A phenylalanine on a loop marks one edge of the binding site on this target, a YopX protein domain-containing protein. The site continues across several strands to a helical stretch near the end of the chain.

Target sequence: MNYEDYKNCVEEVKDKNGEIIKYHDVVRTSQGEILLVGFGVNHHHKTKGLNAYNDFIGAHDWLDVYPDGELEILGNVDFIADETERLV

Starting design, a helical minibinder of 90 residues: MLSIKEISDKYLKLFLLGISNKPGISEDEIQTYFIAEHQRFKEEVKEQYGYDFNDPEQEEEFDPETLRIIRREHNRMFEVLKEALEELRQ

The two are predicted to dock like this:
Amino acid sequence: MNYEDYKNCVEEVKDKNGEIIKYHDVVRTSQGEILLVGFGVNHHHKTKGLNAYNDFIGAHDWLDVYPDGELEILGNVDFIADETERLV
Amino acid sequence: MLSIKEISDKYLKLFLLGISNKPGISEDEIQTYFIAEHQRFKEEVKEQYGYDFNDPEQEEEFDPETLRIIRREHNRMFEVLKEALEELRQ
């Protein structure tokens, strides 16, 4: 699916340390919830952008519903998942 | 090309290995490891089978037998997470 024509509807969000939250970051809310930063689309509105979700607890929102400073970056998917290094 | 079950088995192995090698692991850490491997599962399914977990409208056009298997394996991964969290609470 090609989303090049979709409009980004999600503003940049900073974590509690002022660092920009990025795709694949794992974050924690002020209430202790763990979320994954992913990429979402809405075909009805033709919008796209970063979201934050955890399917286990049913959480799913655009990333910018969280104010700057609420979220804490815990790590990034590629870095966390790499502890059992793959052979070439 | 891996089957969908082979993909889920691969990332479940990595999840279970990651948490089993960490004495004193917390629920937050278990969830963090799971989310990372579950995201890799979803990305590999998209790459090999064309199913995008972030595109809900594609379901009407997607092959229904393949979608059934994707949903089964997706659910099975969450059952493994649930069991890991319950085991920690003992």

All structures and outcomes here are computed predictions, untested by experiment. Each round changes the reference, meaning the best design so far, and is compared with it. Residues belong to the binder unless marked as the target's. At the start, binder helix 2 crosses the target's strands and helical stretch, while helix 4 lies against target Phe56.

Problem 1. Are R40F, E43D and D55P together likely to harm binding?

Solution. Yes, they are predicted to be harmful. In the reference, Arg40 rests on target Ala81, Glu43 hydrogen-bonds to target His24, and loop residue Asp55 to target Tyr3. The variant cannot be placed reliably. A shorter acid and a proline might forfeit those bonds, but no single change can be blamed.

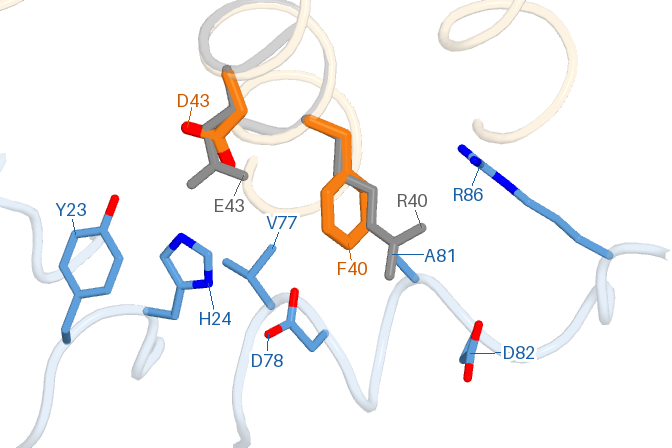
R40F and E43D, laid onto the earlier pose near target His24 and Ala81, with old side chains gray, new ones orange and target residues blue. In every panel, a dashed line is a polar contact in that particular model; the text follows the consensus of the predictions, so the two can differ.

Problem 2. Does I35V make the binder stickier?

Solution. No, it is modelled as less sticky. Ile35 in helix 2 sits against target Val26, Ile34 and Leu36, a hydrophobic patch on the strands. With valine, no dependable pose emerges, suggesting that one carbon fewer leaves this patch underfilled.

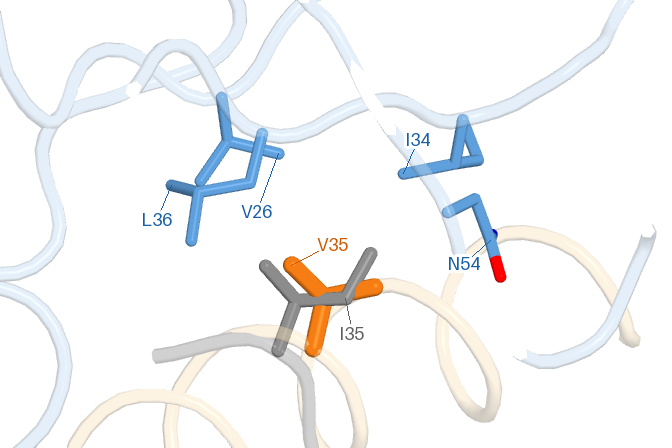
I35V beside target Val26, Ile34 and Leu36.

Problem 3. Which binds more tightly, the E83K variant or the reference?

Solution. The variant is predicted to, so E83K is carried forward. Neither side chain at this helix 4 position holds a steady target contact, although the pose shifts. The charge reversal may act indirectly; the contacts do not explain the gain.

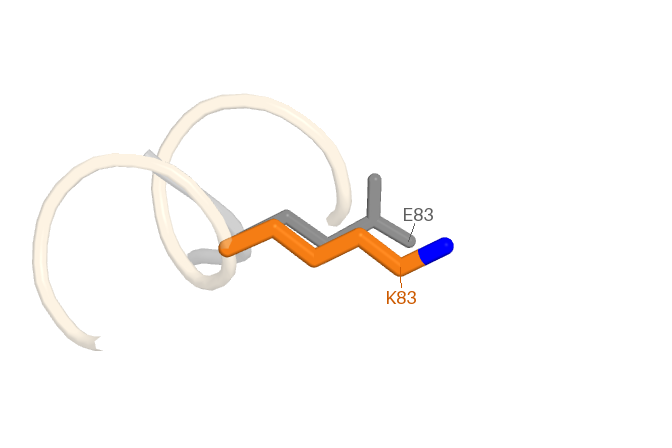
E83K, with no target residue near enough to draw.

Problem 4. Should E57H be avoided?

Solution. Yes, predicted binding drops sharply. Glu57 in helix 3 lies against target His43, and the variant has no trustworthy placement. An acid may suit that histidine better than a second imidazole ring does.

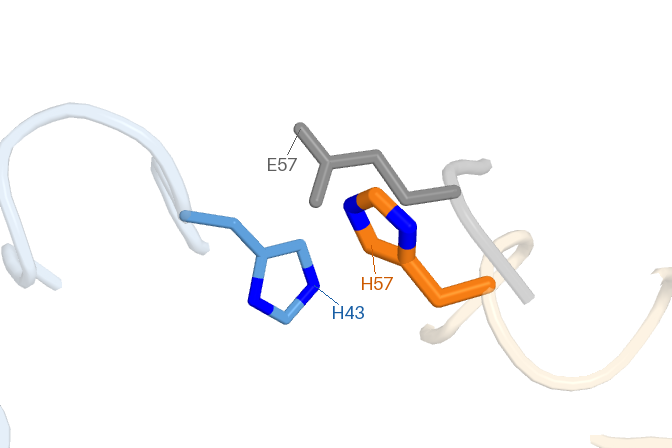
E57H beside target His43.

Problem 5. Are L17F, G18E and L85Y a gain or a loss for binding?

Solution. A large computed loss, with the pose left uncertain. Leu17 and Gly18 in helix 1 have no steady target partners in the reference, while Leu85 touches target Phe56. Tyrosine could crowd that ring, but the helix 1 changes may matter too.

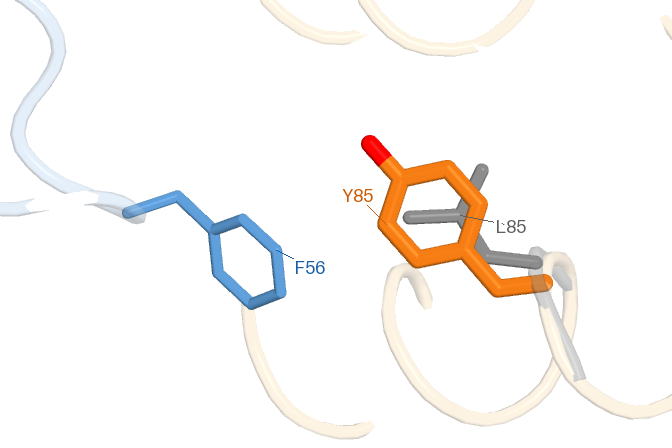
L85Y, laid onto the earlier pose beside target Phe56.

Problem 6. Are N54Y, F78Y and L81F likely to be harmful?

Solution. Yes, binding is expected to weaken. Loop residue Asn54 hydrogen-bonds to the backbone of target Phe39, whereas Tyr54 only grazes target Val41 and Tyr53. Position 78 loses target Asp55 but keeps target Phe56, adding a hydrogen bond to its backbone; position 81 leaves that ring. The shifted pose brings new contacts, including Gln31 with target Ile34, that apparently do not compensate.

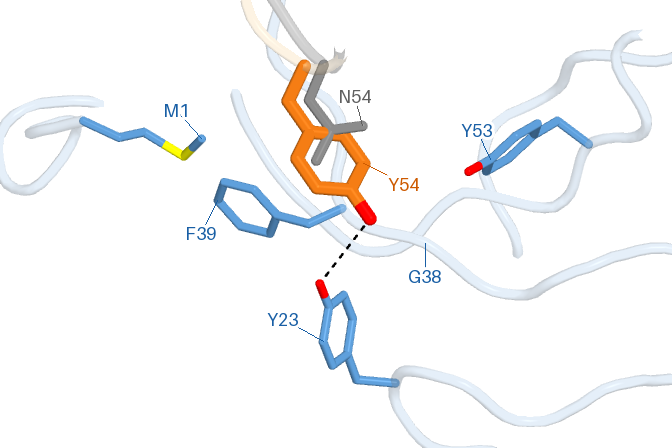
N54Y near target Phe39 and Tyr53.

Problem 7. Do Q48E, H74D and F78Y make the binder stickier?

Solution. No, it is predicted to be less sticky. The pose moves, and position 48 stays out of contact. His74 brushes target Asp55 and Phe78 rests on it; both replacements lose it, though Tyr78 retains target Phe56. Asp74 might repel that acid. F78Y also appears in the previous round, but is never tested alone.

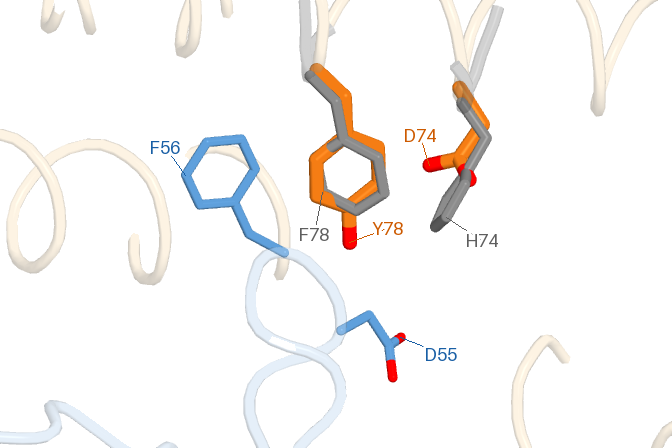
F78Y and H74D near target Asp55 and Phe56.

Problem 8. Which binds more tightly, the K82I variant or the reference?

Solution. The reference, by a wide predicted margin. Lys82 in helix 4 lies against target Phe56, while the isoleucine variant finds no convincing pose. Lysine's long, flexible chain may fit the ring better than a branched one.

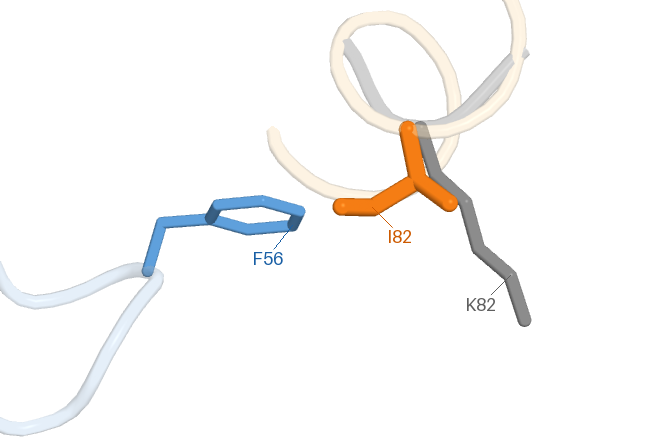
K82I, laid onto the earlier pose beside target Phe56.

Problem 9. Should K82L be avoided?

Solution. Yes, modelled binding drops. Leu82 loses target Phe56 as the binder shifts, despite new packing against target Arg28 and Ile34. Leucine suits helices better than isoleucine, perhaps explaining the smaller penalty, but neither supplies lysine's reach or charge.

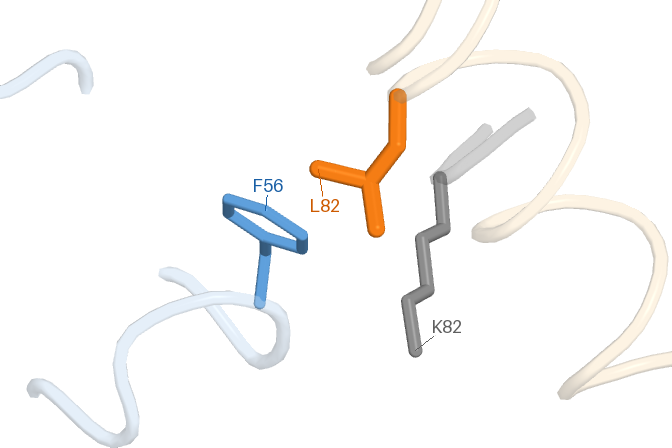
K82L near target Phe56.

Problem 10. Is G18K with I35W a gain or a loss?

Solution. A large predicted loss, without a reliable pose. Gly18 has no steady target contact, whereas Ile35 occupies the target's hydrophobic strand patch. Tryptophan may be too bulky where valine seems too small, although G18K could contribute.

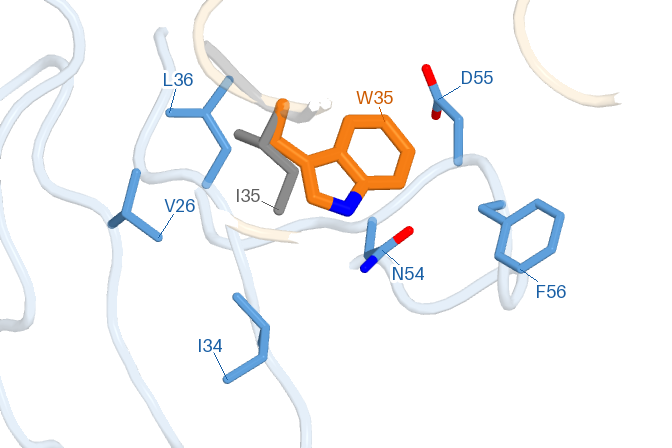
I35W, laid onto the earlier pose near target Val26, Ile34 and Leu36.

Problem 11. Is D28E likely to harm binding?

Solution. Yes, it is computed to be harmful. Asp28 in helix 2 forms a salt bridge with target Arg28 and touches target Ile34. The longer Glu28 keeps both and adds packing against target Arg28 and Leu74, so the contacts do not explain the loss.

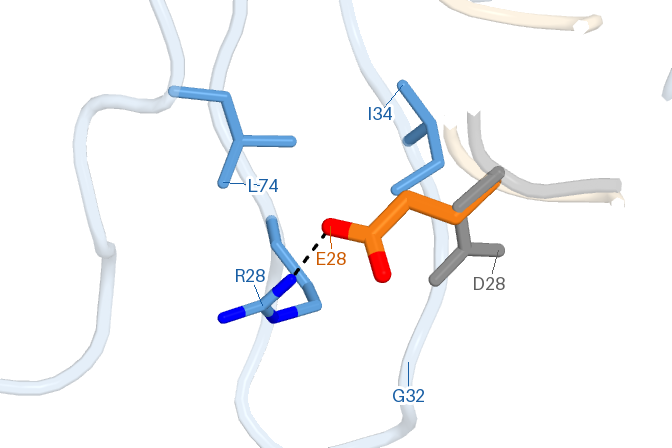
D28E beside target Arg28, Ile34 and Leu74.

Problem 12. Do D28A and K42M make the binder stickier?

Solution. No, it is predicted to be far less sticky, and its placement is unresolved. Asp28 pairs with target Arg28, while Lys42, also in helix 2, hydrogen-bonds to target Tyr53 and forms a salt bridge with target Asp55. Nonpolar replacements cannot reproduce these links, and either loss could matter.

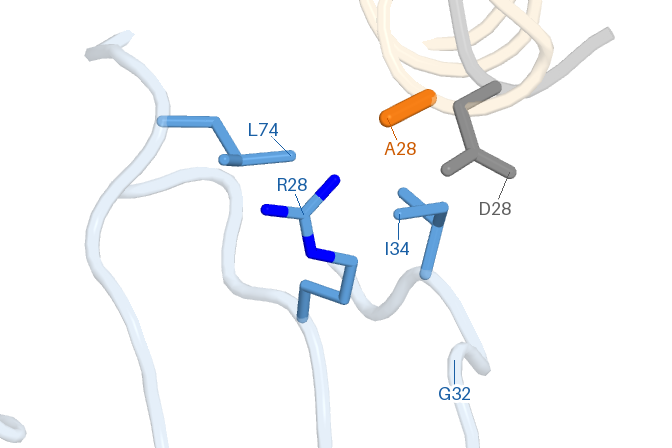
D28A near target Arg28 and Ile34.

Problem 13. Which binds more tightly, the L14V variant or the reference?

Solution. The reference is expected to. Neither leucine nor valine at this helix 1 position steadily touches the target, yet the pose moves. The contacts offer no explanation, though valine's poorer fit to helices may play a part.

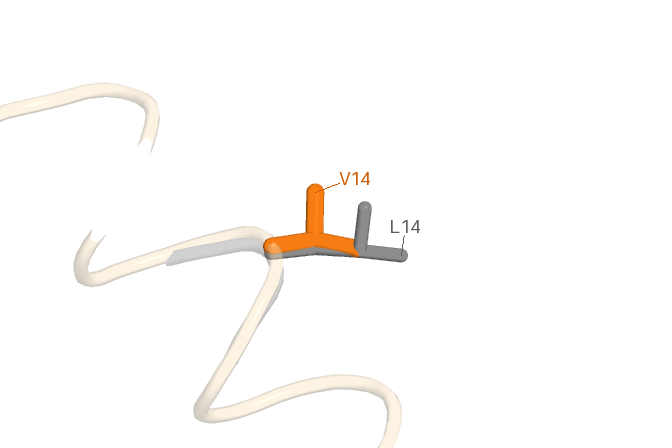
L14V, with the old binder laid onto the new pose and no target residue near enough to draw.

Problem 14. Should the combination of I35W, A36I and L81W be avoided?

Solution. Yes, predicted binding falls steeply, with no credible pose. Ile35 covers the target's strand patch, Ala36 meets target Val77 and Ile80, and Leu81 touches target Phe56. Enlarging them all plausibly overfills the interface.

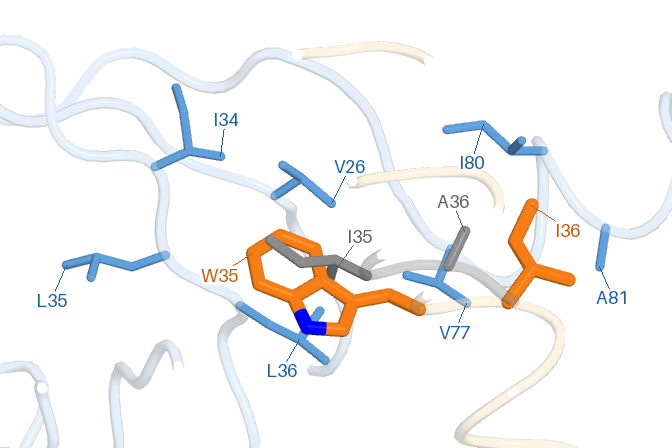
I35W and A36I near target Val26, Ile34, Leu36, Val77 and Ile80.

Problem 15. Is G18F with D55E a gain or a loss?

Solution. A large modelled loss, and the variant cannot be positioned with confidence. Binder Asp55 hydrogen-bonds to and rests against target Tyr3 and His43. A longer acid might disturb that geometry, or a ring replacing the noncontacting Gly18 might disrupt the binder itself.

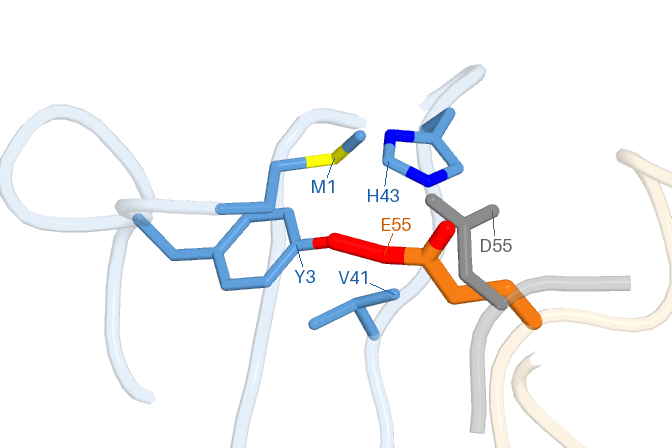
D55E near target Tyr3 and His43.

Problem 16. Are S20K, K46F and D55H likely to be harmful?

Solution. No, they are predicted to be strongly beneficial, and all are carried forward. Positions 20 and 46, in helices 1 and 2, lack steady target contacts before and after. His55 gives up the hydrogen bonds to target Tyr3 and His43, merely brushing the latter. However, the pose shifts, bringing Leu14 onto target Thr84 and Glu85, and Leu17 onto target Leu87. This recruitment of helix 1 may explain the gain, but which change causes it is unknown.

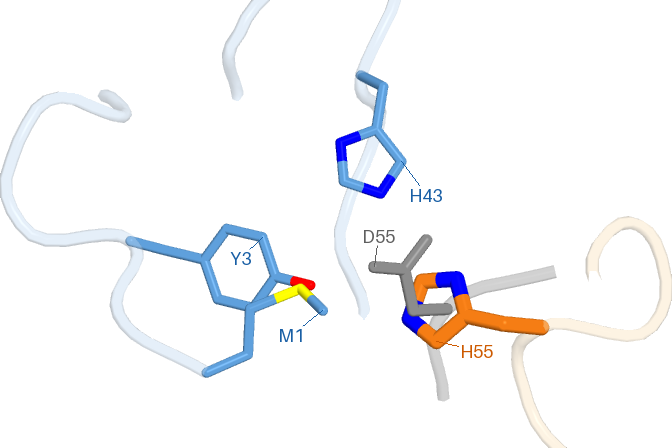
D55H near target Tyr3 and His43.

Problem 17. Do E37F and R40K make the binder stickier?

Solution. Yes, it is modelled as stickier, and both helix 2 changes are kept. Glu37 hydrogen-bonds to target Thr84, whereas Phe37 spreads over target Ile80, Ala81 and Thr84. Lys40 retains target Val77 and Ala81 but loses arginine's salt bridge with target Glu85. Leu17 gains target Thr84, Tyr33 loses some packing, and Gln39 loses its hydrogen bond to target Tyr53. Burying more of the target helix may outweigh these costs.

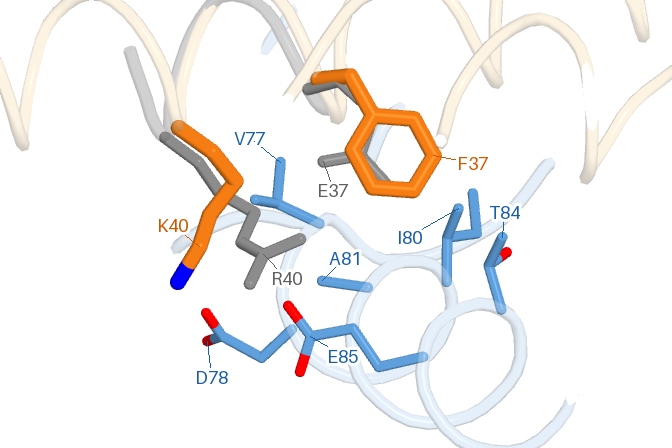
R40K and E37F near target Val77, Ile80, Ala81, Thr84 and Glu85.

Problem 18. Which binds more tightly, the variant with N21S, P23G and Y33R or the reference?

Solution. The reference, by a large computed margin. Arg33 keeps tyrosine's contact with target Ile80, turns a hydrogen bond with target Glu83 into a salt bridge, and bonds to target Thr84. But Ser21 only skims target Leu87, where Asn21 rests, and Leu17 loses target Thr84. Loop position 23 stays out of contact, though glycine may loosen it. Poorer helix 1 packing could outweigh the new polar links.

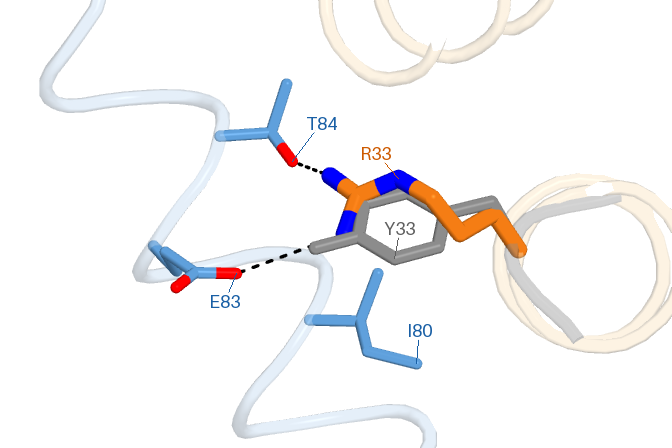
Y33R beside target Ile80, Glu83 and Thr84.

The best design overall comes from round 17. It carries S20K, E37F, R40K, K46F, D55H and E83K, has a confidently modelled interface, and is predicted to bind far better than the start.

Final sequence: MLSIKEISDKYLKLFLLGIKNKPGISEDEIQTYFIAFHQKFKEEVFEQYGYDFNHPEQEEEFDPETLRIIRREHNRMFEVLKKALEELRQ

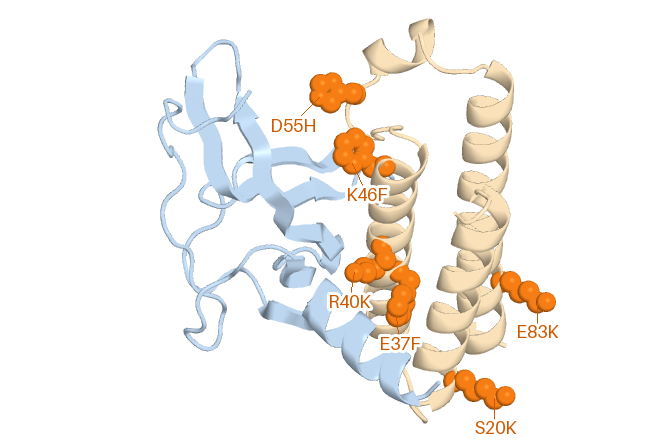
The final complex, with the target pale blue, the binder pale orange and side chains that differ from the start as orange spheres.

The predictions favor a binder whose helix 2 fits closely across both the target's strands and its helical stretch. On the strands, that means isoleucine at 35 against target Val26, Ile34 and Leu36, a short acid at 28 facing target Arg28, and support from Gln31, Thr32, Gln39 and Glu43. On the helical stretch, it means small Ala36, aromatic Tyr33 and Phe37, and the long chain of Lys40, with Leu14, Leu17 and Asn21 extending coverage to target Leu87. Phe78 holds the remaining contact with target Phe56.

Single changes argue for lysine at 83 and against shrinking Ile35 or Leu14, lengthening Asp28, putting histidine at 57, or replacing Lys82 with a branched hydrophobe. Combined changes warn, less specifically, against extra bulk at 35 and 36, stripping the charges at 28 and 42, and trading helix 1 packing for additional polar bonds.